# Substitutions in a nanobody against Profilin-5

The site on Profilin-5 posed a problem of mixed chemistry. It combined aromatic rings and methionines with polar side chains and exposed backbone, so a binder had to cover a greasy surface while accommodating groups that would otherwise hydrogen-bond to water.

Target sequence: MSWQAYVDDHLLCDIEGQHLSAAAIVGHDGSVWAQSENFPELKPEEVAGMIKDFDEPGTLAPTGLFVGGTKYMVIQGEPGVVIRGKKGTGGITIKKTGMSLIIGIYDEPMTPGQCNMVVERLGDYLIEQGF

Starting nanobody: QVQLVESGGGLVQAGGSLRLSCAASGFTVSENLMGWYRQAPGKQRELVAAISPSGSTKYADFVKGRFTISRGNAKNTVYLQMNSLSVEDTAVYYCATAEQDERTNAFVMYWGQGTQVTVSS

However plausible, all structures and binding effects here were computed, not measured. Each mutant was built on and compared with the parent, meaning the best design up to that point. Numbering is sequential along each chain and follows no antibody scheme.

## Gly35→Ser

With Gly35→Ser in CDR1, computed binding went down sharply. The glycine had only grazed the target's Phe131, and the mutant could not be placed with confidence. There was probably too little room here for even a small polar side chain.

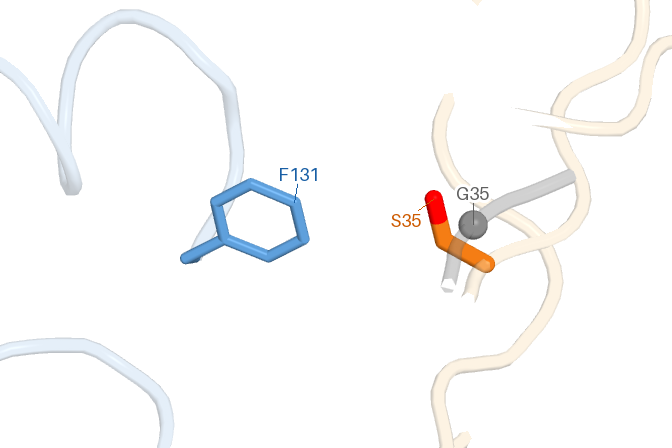
Gly35→Ser beside target Phe131, with the old residue in gray, the new in orange and the target's in blue. Each close-up shows one of several predicted models, with close polar atoms joined by dashes; the text counts only contacts that most of the models share.

## Val108→Tyr

Val108→Tyr in CDR3 left the ranking about level and was not kept. Valine had brushed the target's Tyr125, whereas tyrosine hydrogen-bonded to it through the backbone, which requires no aromatic ring. The nanobody's Ser54 also gained a hydrogen bond to target Trp33, but these additions brought no clear benefit.

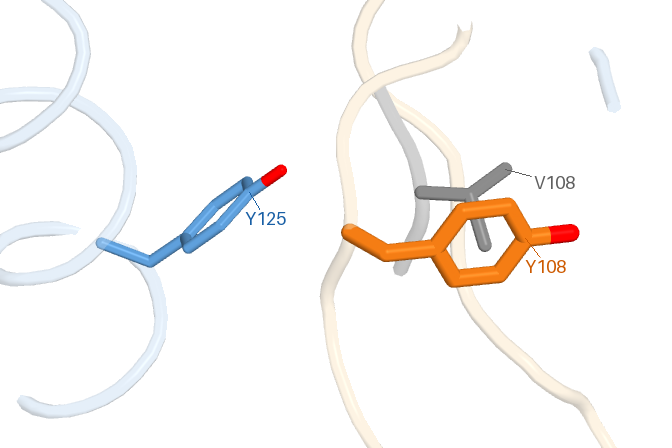
Val108→Tyr with target Tyr125.

## Ser52→Trp

The CDR2 mutant Ser52→Trp was far inferior by the score. Serine had rested against the target's Trp33, while tryptophan gave no reliable model of the complex. Aromatic rings can stack favorably, but a space suited to serine was likely too small for an indole.

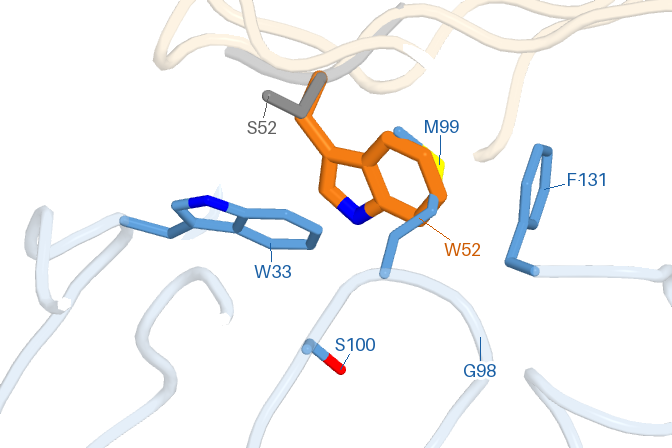
Ser52→Trp laid onto the parent's pose, with target Trp33, Gly98, Met99, Ser100 and Phe131.

## Leu33→Phe

Leu33→Phe in CDR1 made predicted binding much weaker. Leucine had nestled among the target's Trp3, Met99 and Phe131, and with phenylalanine the binding arrangement became uncertain. Both side chains are hydrophobic, which pointed to the ring's size and rigidity as the difficulty.

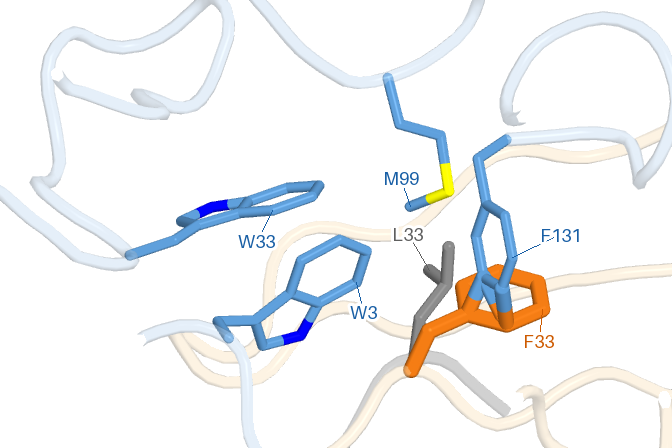
Leu33→Phe among target Trp3, Trp33, Met99 and Phe131.

## Leu33→Ile

Leu33→Ile, at the same position, ranked about the same as the parent. Isoleucine preserved the contacts with target Trp3, Met99 and Phe131 and also reached Trp33. The patch seemed to accept different branching in an aliphatic side chain of equal size. With no clear gain, leucine stayed.

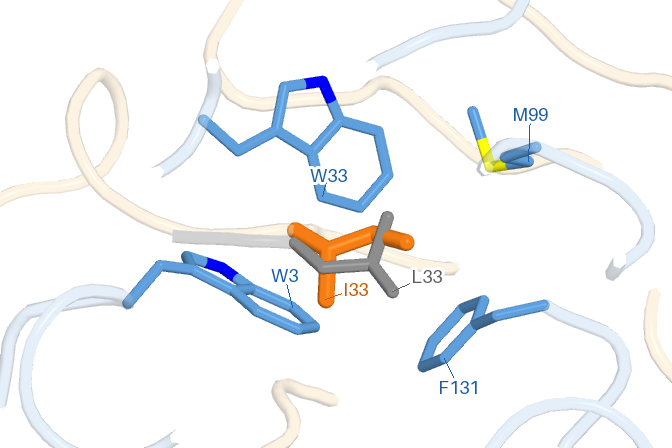
Leu33→Ile among target Trp3, Trp33, Met99 and Phe131.

## Ala98→Gln

The CDR3 mutant Ala98→Gln ranked far lower. Alanine had made only glancing contact with the target's Tyr6 and Phe131, and no dependable pose emerged for glutamine. A longer, polar side chain may have crowded these rings, so light contact was no guarantee of spare room.

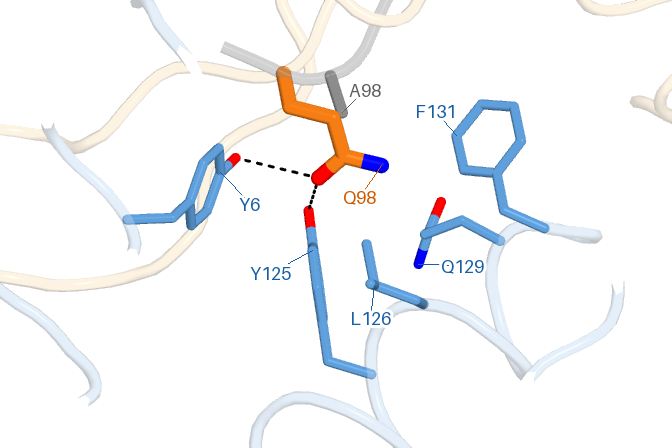
Ala98→Gln with target Tyr6, Tyr125, Leu126, Gln129 and Phe131.

## Glu99→Gly

With Glu99→Gly in CDR3, computed binding went up sharply, and this mutant became the parent. Glutamate had lain against the target's Met1. Glycine instead made a backbone hydrogen bond to target Tyr6, while the nanobody's Phe27 and Tyr110 took up contact with Met1.

Removing the charged side chain plausibly let the loop settle closer and gave the methionine's nonpolar side chain more suitable, aromatic neighbors. This one substitution could not separate the effects of lost charge, reduced bulk and added backbone freedom.

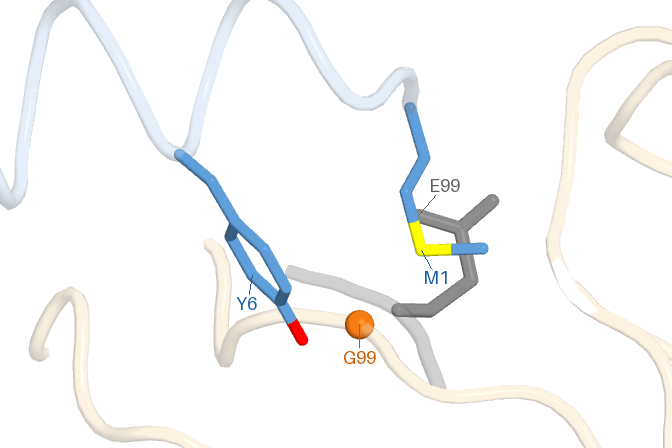
Glu99→Gly with target Met1 and Tyr6.

## Leu33→Tyr

The CDR1 mutant Leu33→Tyr was predicted to bind far more weakly. In the new parent, leucine touched target Trp3, Trp33, Met99 and Phe131, but tyrosine yielded no trustworthy placement. As with phenylalanine, the ring was probably too bulky, and its hydroxyl may have been hard to bury.

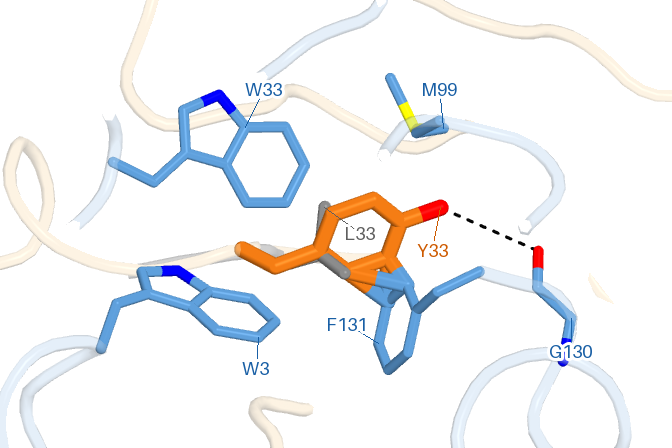
Leu33→Tyr with target Trp3, Trp33, Met99, Gly130 and Phe131.

## Phe107→Ile

Phe107→Ile in CDR3 was inferior by the score. Phenylalanine had sat against Tyr6, His10, Leu122 and Tyr125 on the target's helices, and isoleucine kept all but Leu122. The nanobody also lost a backbone hydrogen bond from Val108 to target Tyr125 and gained one from Ala98 to target Tyr6. Isoleucine branches close to the backbone, which may have limited its reach and shifted the loop.

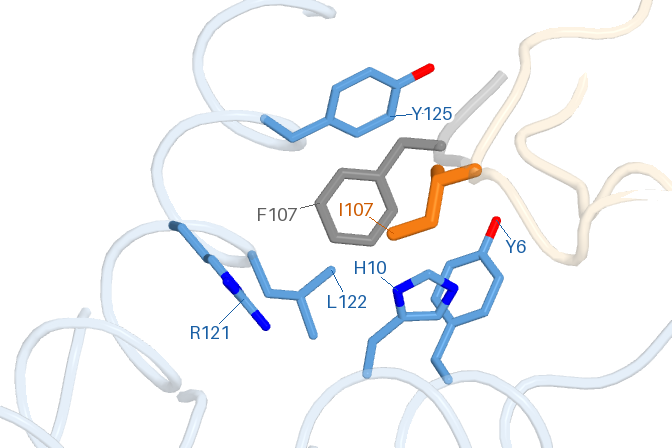
Phe107→Ile with target Tyr6, His10, Arg121, Leu122 and Tyr125.

## Glu31→Asp

After Glu31→Asp in CDR1, predicted binding was essentially unchanged, and glutamate remained. Both residues merely skimmed the target's Trp3. Shortening a peripheral side chain while keeping its charge apparently mattered little.

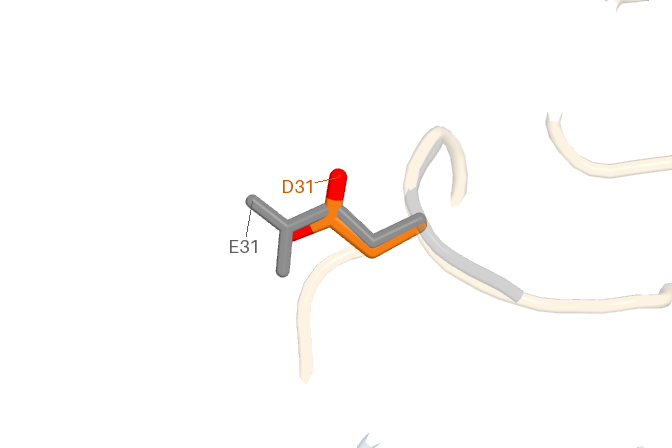
Glu31→Asp, with no target residue close enough to be drawn.

## Lys58→Asn

The CDR2 mutant Lys58→Asn ranked lower than the parent. Lysine had leaned on the target's Met99 and hydrogen-bonded to the backbone of target Gly130. Asparagine retained the methionine contact but lost the bond. Its amide can donate hydrogen bonds too, so the likely shortcoming was length, although the missing charge could have contributed.

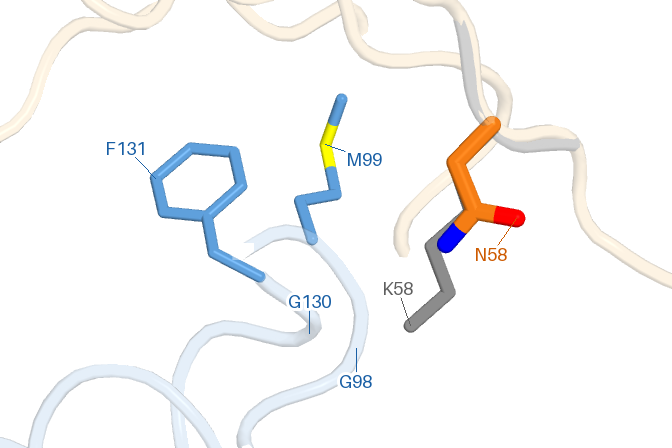
Lys58→Asn with target Gly98, Met99, Gly130 and Phe131.

## Phe107→Leu

Phe107→Leu in CDR3 was superior by the score and was carried forward alongside Gly99. Leucine maintained the ring's contacts with target Tyr6, His10, Leu122 and Tyr125, and the nanobody's Gln100 came into contact with target Asp9.

The pocket therefore did not appear to need an aromatic residue. Leucine branches one carbon farther out than isoleucine, which may explain why it still reached Leu122. Its advantage over phenylalanine was less clear, and might have reflected an easier fit or the added contact elsewhere in the loop.

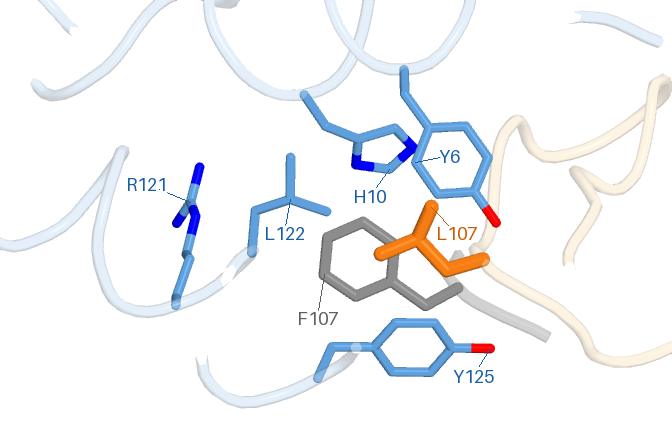
Phe107→Leu with target Tyr6, His10, Arg121, Leu122 and Tyr125.

## Pro53→Leu

The CDR2 mutant Pro53→Leu was predicted to bind more tightly and became the parent. In the preceding parent, proline had rested on target Trp33 alone, whereas leucine spanned both Trp3 and Trp33. Covering these indoles with a longer hydrophobic side chain apparently outweighed the loss of the contact between the nanobody's Gln100 and target Asp9.

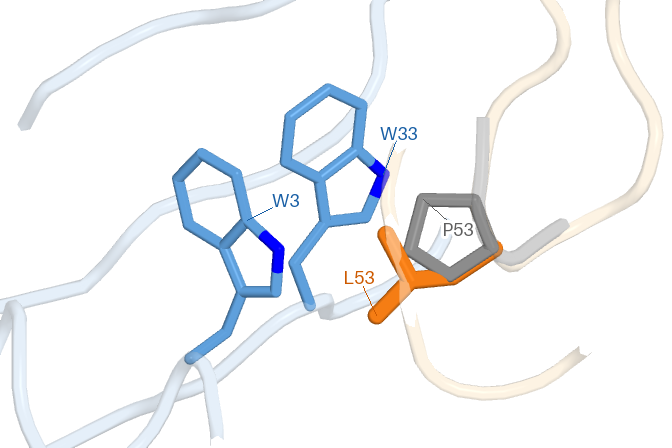
Pro53→Leu with target Trp3 and Trp33.

## Leu107→Thr

Leu107→Thr in CDR3 sent computed binding down steeply, so leucine was retained. Threonine still met the target's Tyr6, His10 and Tyr125 but, like isoleucine, missed Leu122. Being short and partly polar, it probably left the hydrophobic pocket underfilled.

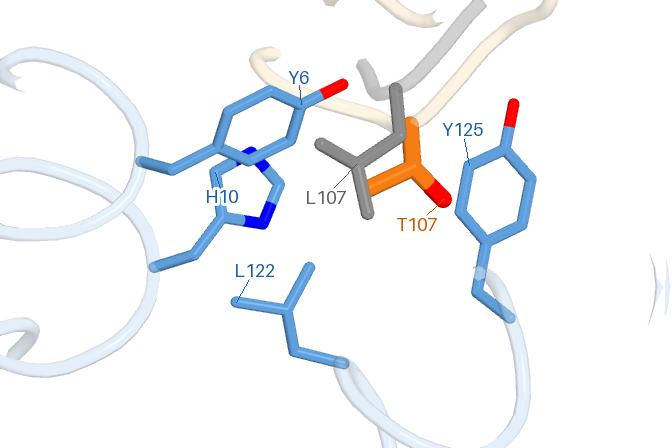
Leu107→Thr with target Tyr6, His10, Leu122 and Tyr125.

## Ile51→Val

Ile51→Val in CDR2 scored about the same as the parent and was not adopted. Either side chain made only marginal contact with the target's Met99, so removing one carbon presumably took little from the interface.

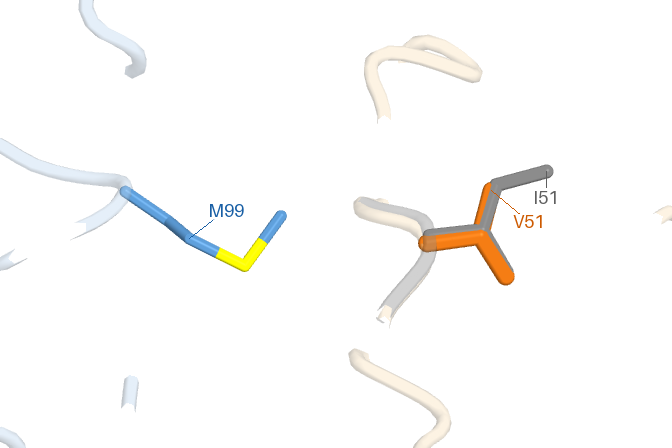
Ile51→Val with target Met99.

## Val108→Leu

With Val108→Leu in CDR3, computed binding held roughly steady, and the parent stood. Valine had lightly touched target Tyr6 and Tyr125, while leucine formed a backbone hydrogen bond to Tyr125. Tyrosine had behaved similarly, suggesting that the choice among these side chains counted for little.

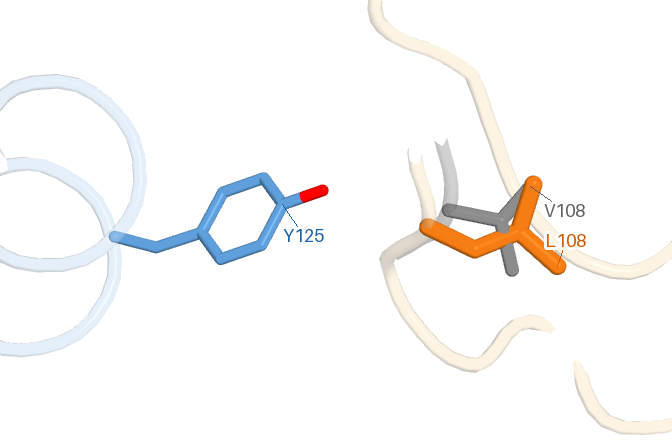
Val108→Leu with target Tyr125.

## Pro53→Leu/Glu99→Gly/Phe107→Leu

The best design overall carried Pro53→Leu/Glu99→Gly/Phe107→Leu. It ranked far higher than the starting nanobody, and its interface was predicted with confidence.

Final sequence: QVQLVESGGGLVQAGGSLRLSCAASGFTVSENLMGWYRQAPGKQRELVAAISLSGSTKYADFVKGRFTISRGNAKNTVYLQMNSLSVEDTAVYYCATAGQDERTNALVMYWGQGTQVTVSS

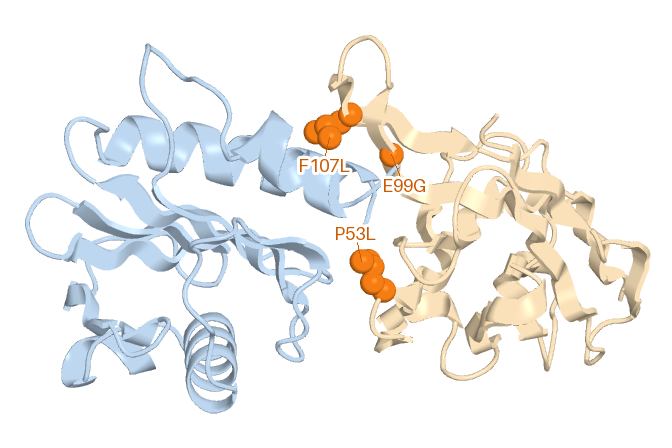
The whole final complex, with Profilin-5 in pale blue, the nanobody in pale orange and the side chains that differ from the start as orange spheres.

## What the predictions favored

The predictions favored medium-sized aliphatic side chains against this aromatic site. Leucine or isoleucine at nanobody position 33 suited the target's Trp3, Trp33, Met99 and Phe131, and leucine at 53 covered both tryptophans. At nanobody position 107, leucine ranked best, and reaching target Leu122 seemed important. Glycine at nanobody position 99 gave the largest gain, with its backbone bonded to target Tyr6 and the nanobody's Phe27 and Tyr110 against target Met1.

Polar contacts surrounded this core. The nanobody's long Lys58 reached the backbone of target Gly130 and was preferred to asparagine. In the final model, nanobody Tyr37 also bonded to the backbone of target Gln129, Ser54 to target Asp29 and Ser31, Gln100 to target Asp9 and His10, and the Asn105 backbone to target His10, though no substitution tested these positions.

On the nanobody, the predictions argued for keeping Gly35, Ser52 and Ala98 small, and for avoiding aromatic rings at 33 and side chains that branch near the backbone at 107. Positions 31, 51 and 108 tolerated the substitutions tried but offered no predicted gain.